# A minibinder against a TerB family tellurite resistance protein

The starting design is a helical minibinder of 73 residues that lays its first and fourth helices against a TerB family tellurite resistance protein from Hymenobacteraceae. All structures and binding effects described here are computed predictions, and none is an experimental finding.

Target sequence, possibly one domain of the protein: MPKYKLTWEEADAQFLEALLLATGGEGGATLQDVLLMADAIDGTVFTLEEVEQALEKLVAIDYVSVLKNKLSLSPTFHEANAQVEESTADQEQLLQSLQAQELTEQSIEEARSALKKYKLKNYYQQYQEQFGG

Starting binder sequence: SPPSEEERREIRIAALEGAVEKMLEDPEVRQDPKAQELVRRFFAAVDSGDEEEAVRLLKQIHREARAILAAQQ

Co-folded model of the target and the binder:
Amino acid sequence: MPKYKLTWEEADAQFLEALLLATGGEGGATLQDVLLMADAIDGTVFTLEEVEQALEKLVAIDYVSVLKNKLSLSPTFHEANAQVEESTADQEQLLQSLQAQELTEQSIEEARSALKKYKLKNYYQQYQEQFGG
Amino acid sequence: SPPSEEERREIRIAALEGAVEKMLEDPEVRQDPKAQELVRRFFAAVDSGDEEEAVRLLKQIHREARAILAAQQ
Repeated sequence: MPKYKLTWEEADAQFLEALLLATGGEGGATLQDVLLMADAIDGTVFTLEEVEQALEKLVAIDYVSVLKNKLSLSPTFHEANAQVEESTADQEQLLQSLQAQELTEQSIEEARSALKKYKLKNYYQQYQEQFGG
Repeated sequence: SPPSEEERREIRIAALEGAVEKMLEDPEVRQDPKAQELVRRFFAAVDSGDEEEAVRLLKQIHREARAILAAQQ
């Protein structure tokens, strides 16, 4: 099981912004929706590792939840995001707000458990086969 | 086979349009005059091939939609 530094990275904020825009602010989006949105807004292409780490961290702080093939933004995120003045989709402000959130090995392990039935590798591979080349 | 450059552009545009359409599912957003104007400009940017402007307008529409939802509380 790969270990990584428990810090917030630019890729996490980019992933969160793409998810927010792909859902239209509420509802769910597939992983493909999020990955296509990231490419569309600023040409960002994530590795599987970047996606996995972003999801684990975002689930660990209860910003993102999964149900079947959908990723959703939680009430916790919406309450926190309402406190950010006028730039709810600004990557720099999203990263700054994430940096205030604590990550622990325990919260990451709980997130991994919550993601156990989410078929991340399969969804990422399907996206790559269709759009990656 | 991998998509052509033109197909990739069409896919990017479809993603942006899909997001706008999702935000317009909320009738308060759909009826808001400022959101309506931003949406008109968004589609004009898409029609002119100005992807950068389309992205900028998408984010403005999202910001307006968020403000409308916040005012309902």

Along the binder's first helix, Arg8 forms a salt bridge with target Asp39, while Ile11, Arg12, Ala15 and Leu16 cover target Leu36 and Ala40. On its fourth helix, Val55, Leu58 and His62 meet a hydrophobic patch of target Ile41, Met37, Leu21 and Leu20, and Lys59 pairs with target Glu17.

Each step makes one or more swaps in the template, the best binder so far. Residues belong to the binder unless marked as the target's.

## Step 1: Pro2→His + Leu58→Ile + Lys59→Ala + Arg63→Tyr

Pro2 rests on target Gly133, Leu58 on target Met37 and Arg63 on target Glu86, while Lys59 bridges to target Glu17. These swaps likely make a far looser binder, and the template stands. The variant cannot be placed reliably. Losing the salt bridge and reshaping position 58 are both plausible causes.

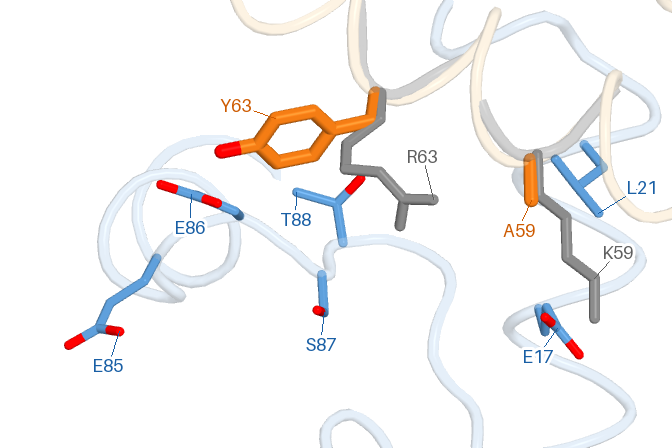
Arg63→Tyr and Lys59→Ala, overlaid on the earlier pose near target Glu17, Leu21 and Glu86, with old side chains gray, new ones orange and target residues blue. These views use one predicted model apiece and draw its polar contacts as dashes; a bond that most other predictions lack is treated as absent in the text.

## Step 2: Ala19→Ser

Ala19, in the first helix, only grazes target Leu21 and Met37. Given serine, the model expects improved binding, and the variant becomes the template. Ser19 makes a hydrogen bond to the backbone of target Leu21. This bond, gained with little added bulk, probably outweighs the loss of the Arg8 salt bridge and of the contact between His62 and target Leu20.

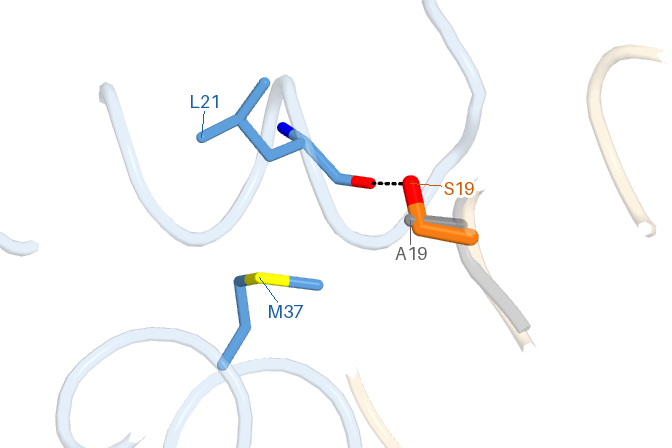
Ala19→Ser beside target Leu21 and Met37.

## Step 3: Arg66→Lys

Arg66, in the fourth helix, brushes target Leu20, Asn81 and Ala89. According to the prediction, the lysine variant binds about as well as the template, which is retained. Lys66 hydrogen-bonds to the backbone of target Asn81 and Val84, but the cost of ordering a flexible side chain may cancel the gain.

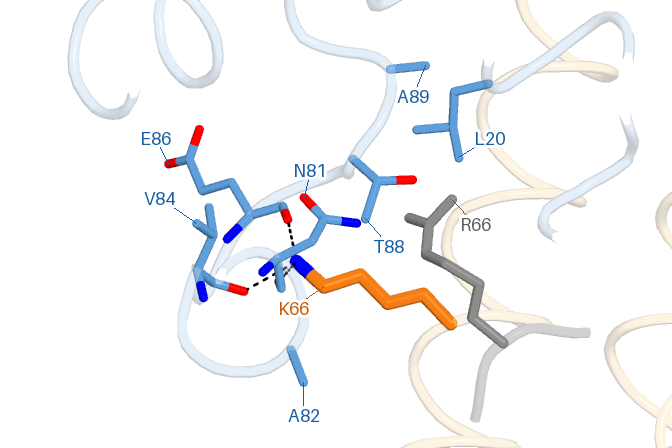
Arg66→Lys near target Asn81, Ala82, Val84 and Thr88.

## Step 4: Ser4→Thr + Leu16→Met + Ser48→Ala + Arg66→Gln

Leu16 sits against target Ala40, Arg66 is peripheral, and neither serine has a steady partner. Swapped into the template, this set is predicted to impair binding and is dropped. Met16 only skims target Met37 and Ala40, and Gln66 grazes target His78. Looser packing at position 16 is a likely cause, though it is not isolated.

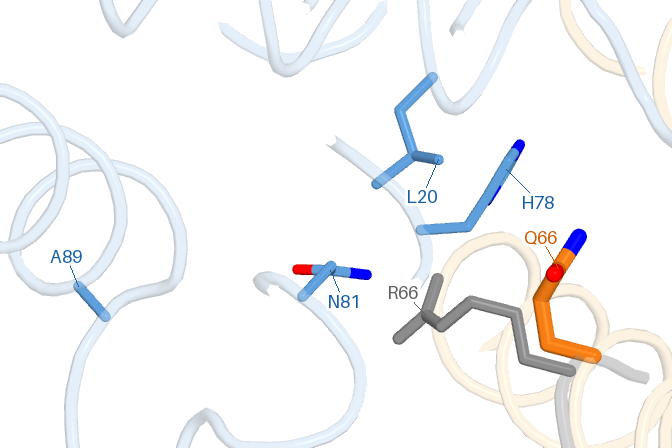
Arg66→Gln near target Leu20, His78, Asn81 and Ala89.

## Step 5: His62→Phe

His62 lies against target Leu21 and Gly24, hydrogen-bonding to the leucine's backbone. Phenylalanine likely makes the binder neither tighter nor looser, so the template stays. The new ring also covers target Leu20 and Gly25, and its broader nonpolar contact may just repay the lost bond.

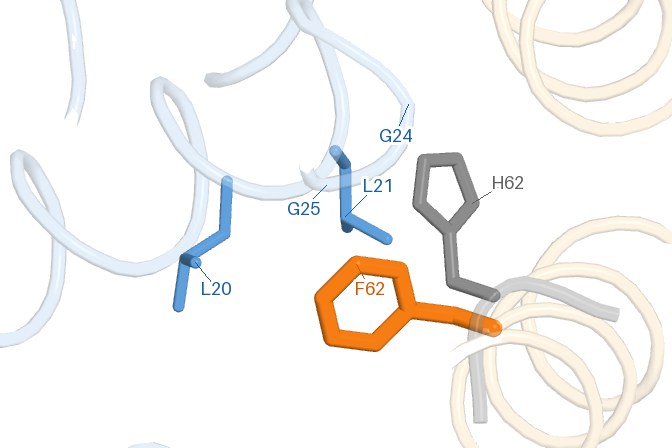
His62→Phe with target Leu20, Leu21, Gly24 and Gly25.

## Step 6: Arg8→Gln + Ala15→Val + Leu16→Ala + Leu69→Phe

Ala15 contacts target Leu36 and Leu16 target Ala40; Arg8 brushes the target's C-terminus, and Leu69 has no steady partner. With these swaps, the model expects greatly diminished binding, and none is kept. Val15 reaches target Leu36 and Met37, Phe69 grazes target Gly24, and Gln8 and Ala16 make no lasting contact. Lost packing at position 16 or crowding at 15 could be responsible.

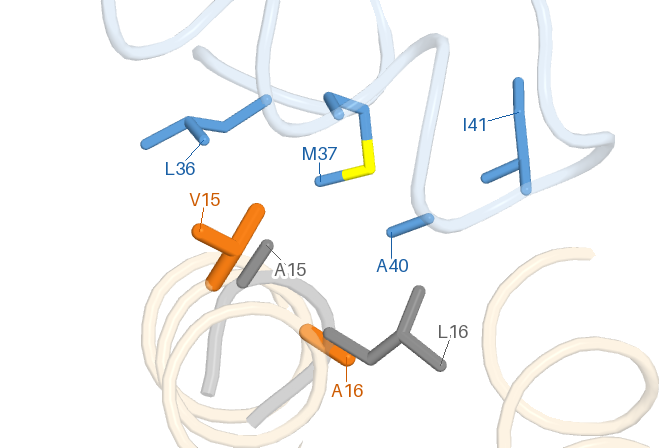
Ala15→Val and Leu16→Ala facing target Leu36, Met37, Ala40 and Ile41.

## Step 7: Arg12→His + Lys22→Val + Met23→Ser + Arg66→Phe

Arg12, Lys22 and Met23 touch target Ala40, Thr23 and Gly24 respectively, and Arg66 makes only glancing contacts. The variant is predicted to bind much as the template does and is not adopted. His12 hydrogen-bonds to target Asp39, and Phe66 covers target Leu20, Gly24 and Gly25. Positions 15, 23 and 58 lose packing, so gains and losses may balance.

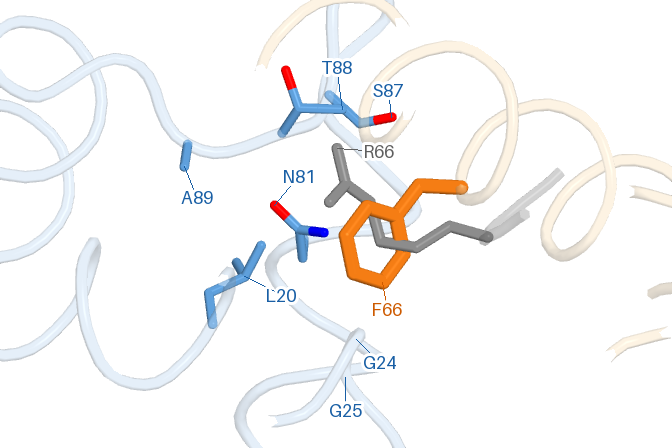
Arg66→Phe near target Leu20, Gly24, Gly25 and Asn81.

## Step 8: Pro3→Ser

Pro3, in the N-terminal loop, leans on target Phe131. Placed in the template, serine leaves predicted binding essentially unaltered and is not kept. Ser3 loses the contact, but Pro2 takes it over, which may compensate.

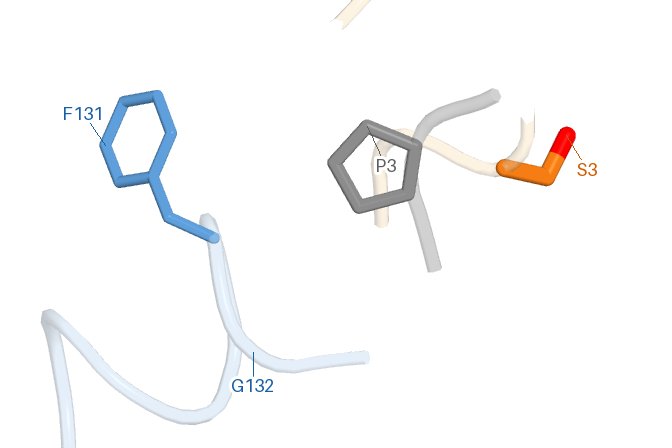
Pro3→Ser beside target Phe131 and Gly132.

## Step 9: Leu69→Tyr

Leu69, late in the fourth helix, has no stable contact with the target. Tyrosine likely makes the binder no tighter or looser, and the template is unchanged. Tyr69 reaches target Gly25, a rim contact that probably buries too little surface to matter.

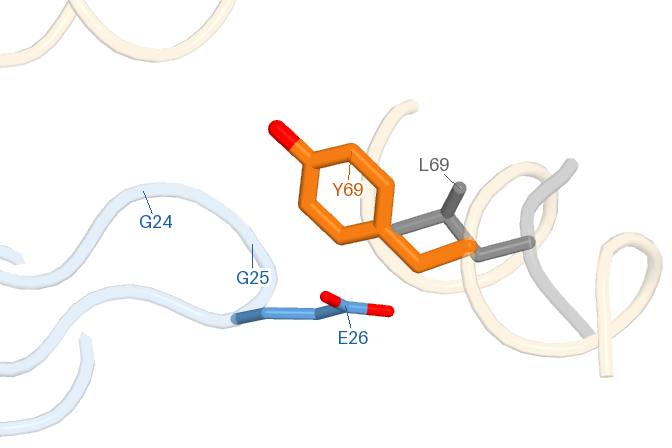
Leu69→Tyr near target Gly24, Gly25 and Glu26.

## Step 10: Arg12→Tyr + Ser19→Gly + Lys59→Tyr + Leu69→Ala

Arg12 rests on target Ala40, Ser19 bonds to target Leu21, Lys59 pairs with target Glu17, and Leu69 is unengaged. Given these swaps, the model expects much weaker binding, and the template holds. No dependable bound structure emerges. Removing the serine hydroxyl and lysine charge together may be the cause, and glycine can also destabilize a helix.

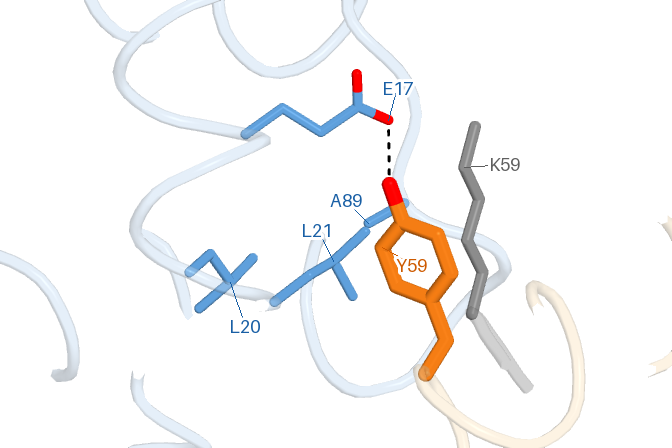
Lys59→Tyr with target Glu17, Leu20, Leu21 and Ala89.

## Step 11: Lys22→Tyr

Lys22, near the end of the first helix, lies against target Thr23. According to the prediction, the tyrosine variant binds worse than the template, so lysine stays. Tyr22 spreads over target Thr23, Gly24 and Gly25 and bonds to the backbone of target Gly24. These added contacts do not explain the decline.

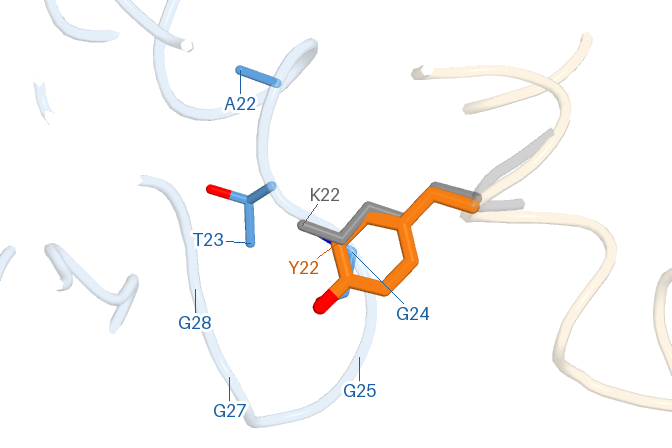
Lys22→Tyr beside target Ala22, Thr23, Gly24 and Gly25.

## Step 12: Leu58→Asn

Leu58 presses on target Met37. Swapped into the template, asparagine is predicted to impair binding severely and is discarded. Asn58 merely grazes target Leu21. The side chains are similar in size, so the likely problem is a polar amide that sheds water without finding a partner among hydrophobic neighbors.

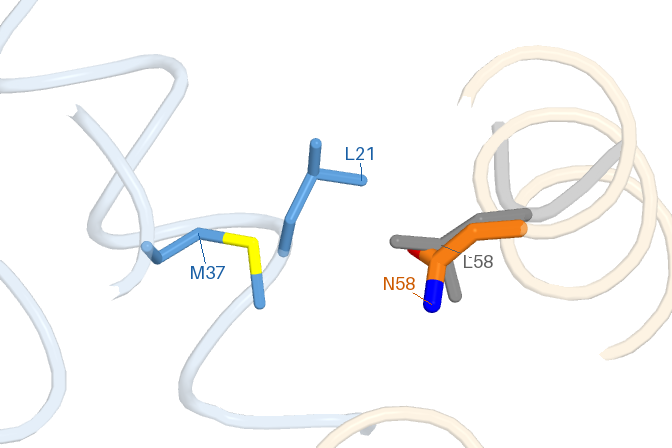
Leu58→Asn with target Leu21 and Met37.

## Step 13: Lys59→Tyr

Lys59 lies along target Leu21 and forms the salt bridge with target Glu17. Tyrosine likely makes a looser binder, and the template remains. Tyr59 hydrogen-bonds to target Glu17 and touches target Leu21 and Ala89, which suggests that a neutral bond is an inadequate replacement for the charge pair.

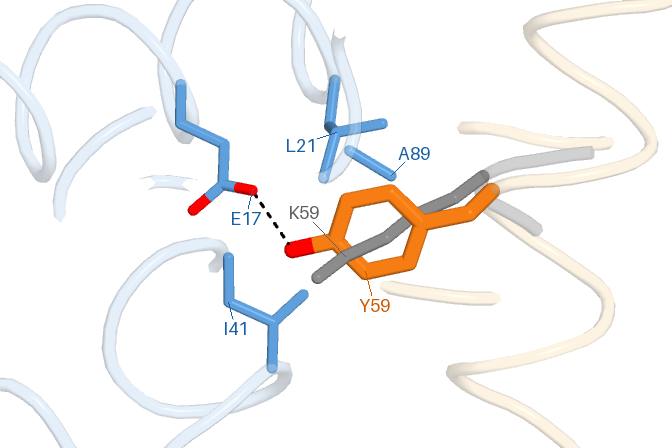
Lys59→Tyr with target Glu17, Leu21, Ile41 and Ala89.

## Step 14: Ile11→Tyr

Ile11 contacts target Leu36 and Phe131. Given tyrosine, the model expects roughly unaltered binding, and isoleucine is retained. Tyr11 keeps only target Phe131, but Arg8 and Arg12 both engage target Asp39, perhaps making up the difference.

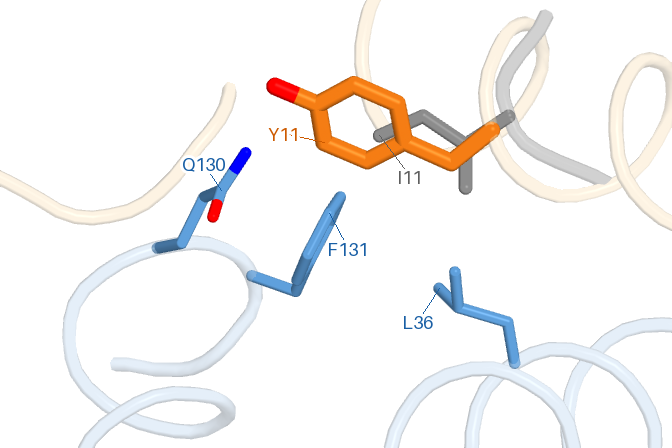
Ile11→Tyr near target Leu36, Gln130 and Phe131.

## Step 15: Pro3→Phe + Lys34→Glu + His62→Phe + Arg66→Gln

Pro3 touches target Phe131, His62 meets target Leu21 and Gly24, and Arg66 brushes the area around target Asn81. Lys34, in the third helix, has no steady target partner. The variant is predicted to bind better than the template and replaces it.

Phe62 fits among target Leu20, Leu21, Gly24, Gly25, Thr88 and Ala89, and Gln66 hydrogen-bonds to target Asn81. Phe3 stays on target Phe131, Glu34 remains unengaged, and Leu58 shifts from target Met37 to target Leu21. Phe62 was neutral alone and Gln66 was part of an unfavorable set, so these neighbors, one turn apart, may cooperate. No single swap can take the credit.

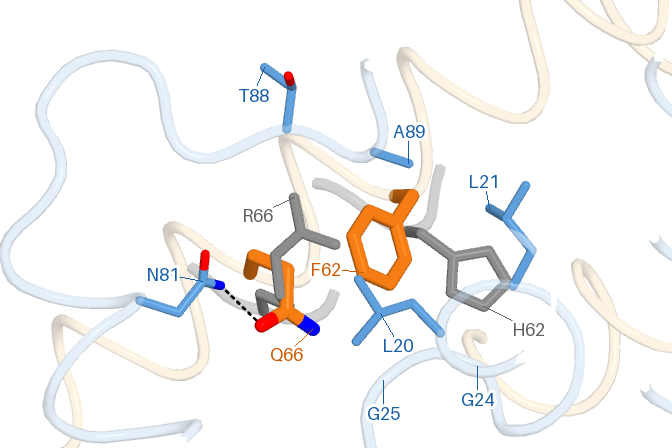
His62→Phe and Arg66→Gln among target Leu20, Leu21, Asn81, Thr88 and Ala89.

## Step 16: Pro2→Asn + Ser4→Thr + Glu25→Ala + Ser48→Ala

Pro2 skims target Gln130, Phe131 and Gly132, and the other three have no lasting contacts. In the new template, these swaps do not appreciably alter predicted binding and are left out. Asn2 bonds to the backbone of target Glu129 and Gln130, but exposed bonds between chain ends are probably worth little.

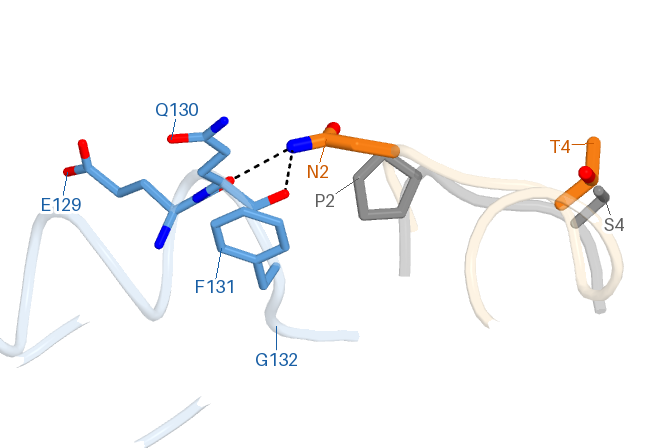
Pro2→Asn and Ser4→Thr near target Glu129, Gln130, Phe131 and Gly132.

## Step 17: Phe3→Pro + Ile11→Arg + Ser19→Ala + Ala71→Glu

Phe3 and Ile11 share target Phe131, Ser19 bonds to target Leu21, and Ala71 has no steady partner. The swaps likely loosen binding and are not carried forward. Pro3 and Arg11 still touch target Phe131, and Arg11 bonds to the backbone of target Gln130. Ala19 gives up the serine's hydrogen bond, a plausible cause given step 2, though the other swaps may contribute.

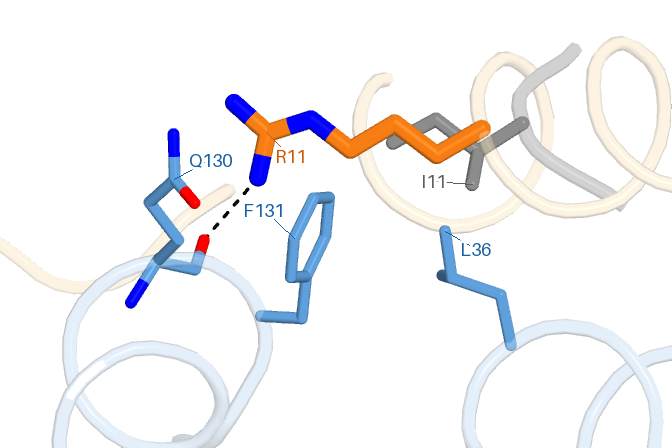
Ile11→Arg near target Leu36, Gln130 and Phe131.

## Step 18: Arg8→Phe + Ser19→Asn + Val55→Ile + Phe62→Gln

Arg8 grazes target Phe131, Ser19 bonds to target Leu21, Val55 meets target Ile41, and Phe62 fills its broad site. Given these swaps, the model expects sharply diminished binding, and the template is kept. Phe8, Asn19 and Ile55 preserve the earlier contacts, whereas Gln62 holds only target Leu20 and Leu21. Lost ring packing is a likely factor, as is extra bulk at position 19 or 55.

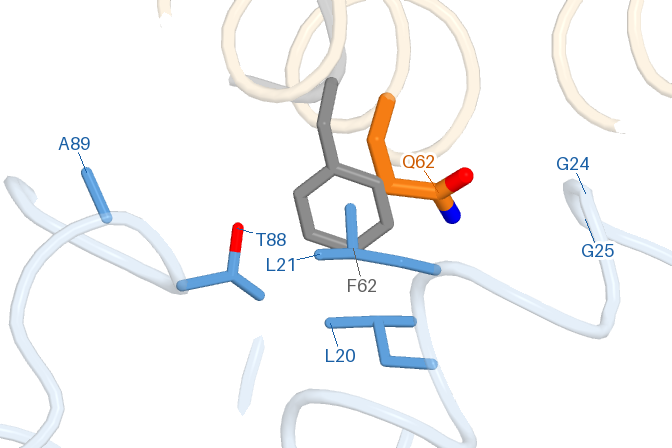
Phe62→Gln with target Leu20, Leu21, Gly24, Gly25, Thr88 and Ala89.

## Step 19: Val55→Trp

Val55 nestles against target Ile41. According to the prediction, the tryptophan variant binds far worse than the template, so valine stays. The model finds no convincing way to seat the variant, probably because the large indole ring keeps the fourth helix from closing on the target.

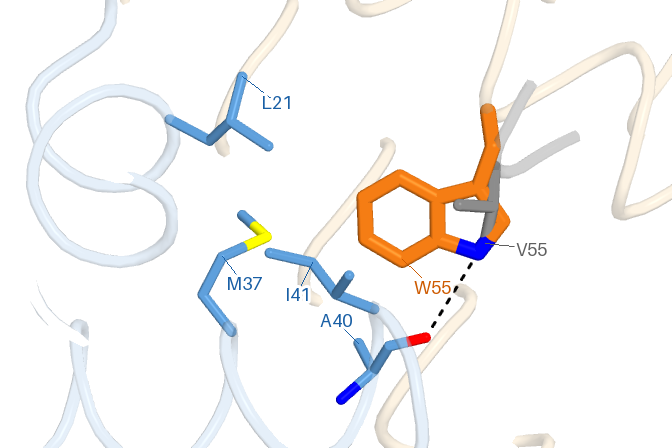
Val55→Trp near target Leu21, Met37, Ala40 and Ile41.

## The resulting design

The best design is that of step 15, which carries Pro3→Phe + Ala19→Ser + Lys34→Glu + His62→Phe + Arg66→Gln. It is predicted to bind better than the starting design, and its interface is modelled with confidence.

Final binder sequence: SPFSEEERREIRIAALEGSVEKMLEDPEVRQDPEAQELVRRFFAAVDSGDEEEAVRLLKQIFREAQAILAAQQ

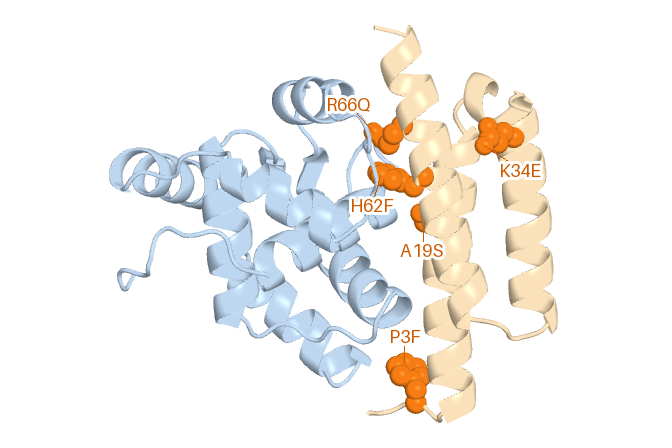
The whole final complex, with the target pale blue, the binder pale orange and side chains that differ from the start as orange spheres.

## What this target wants from a binder

The predictions favor a fourth helix that matches the target's hydrophobic patch: compact Val55 against target Ile41, nonpolar Leu58 near target Leu21 and Met37, and positively charged Lys59 opposite target Glu17. On the first helix, they favor a small hydrogen-bond donor, Ser19, for the backbone of target Leu21. Single swaps support each of these choices.

Combined swaps give more tentative support to Leu16 against target Ala40, and to aromatic Phe62 together with Gln66, which bonds to target Asn81. The N-terminal loop appears tolerant, and positions 11 and 69 accept tyrosine without predicted gain.

The predictions argue against great bulk at position 55, a polar amide at 58, loss of the charge at 59 and tyrosine at 22. Extra contacts at the rim seldom improve computed binding on their own, so preserving the central fit comes first.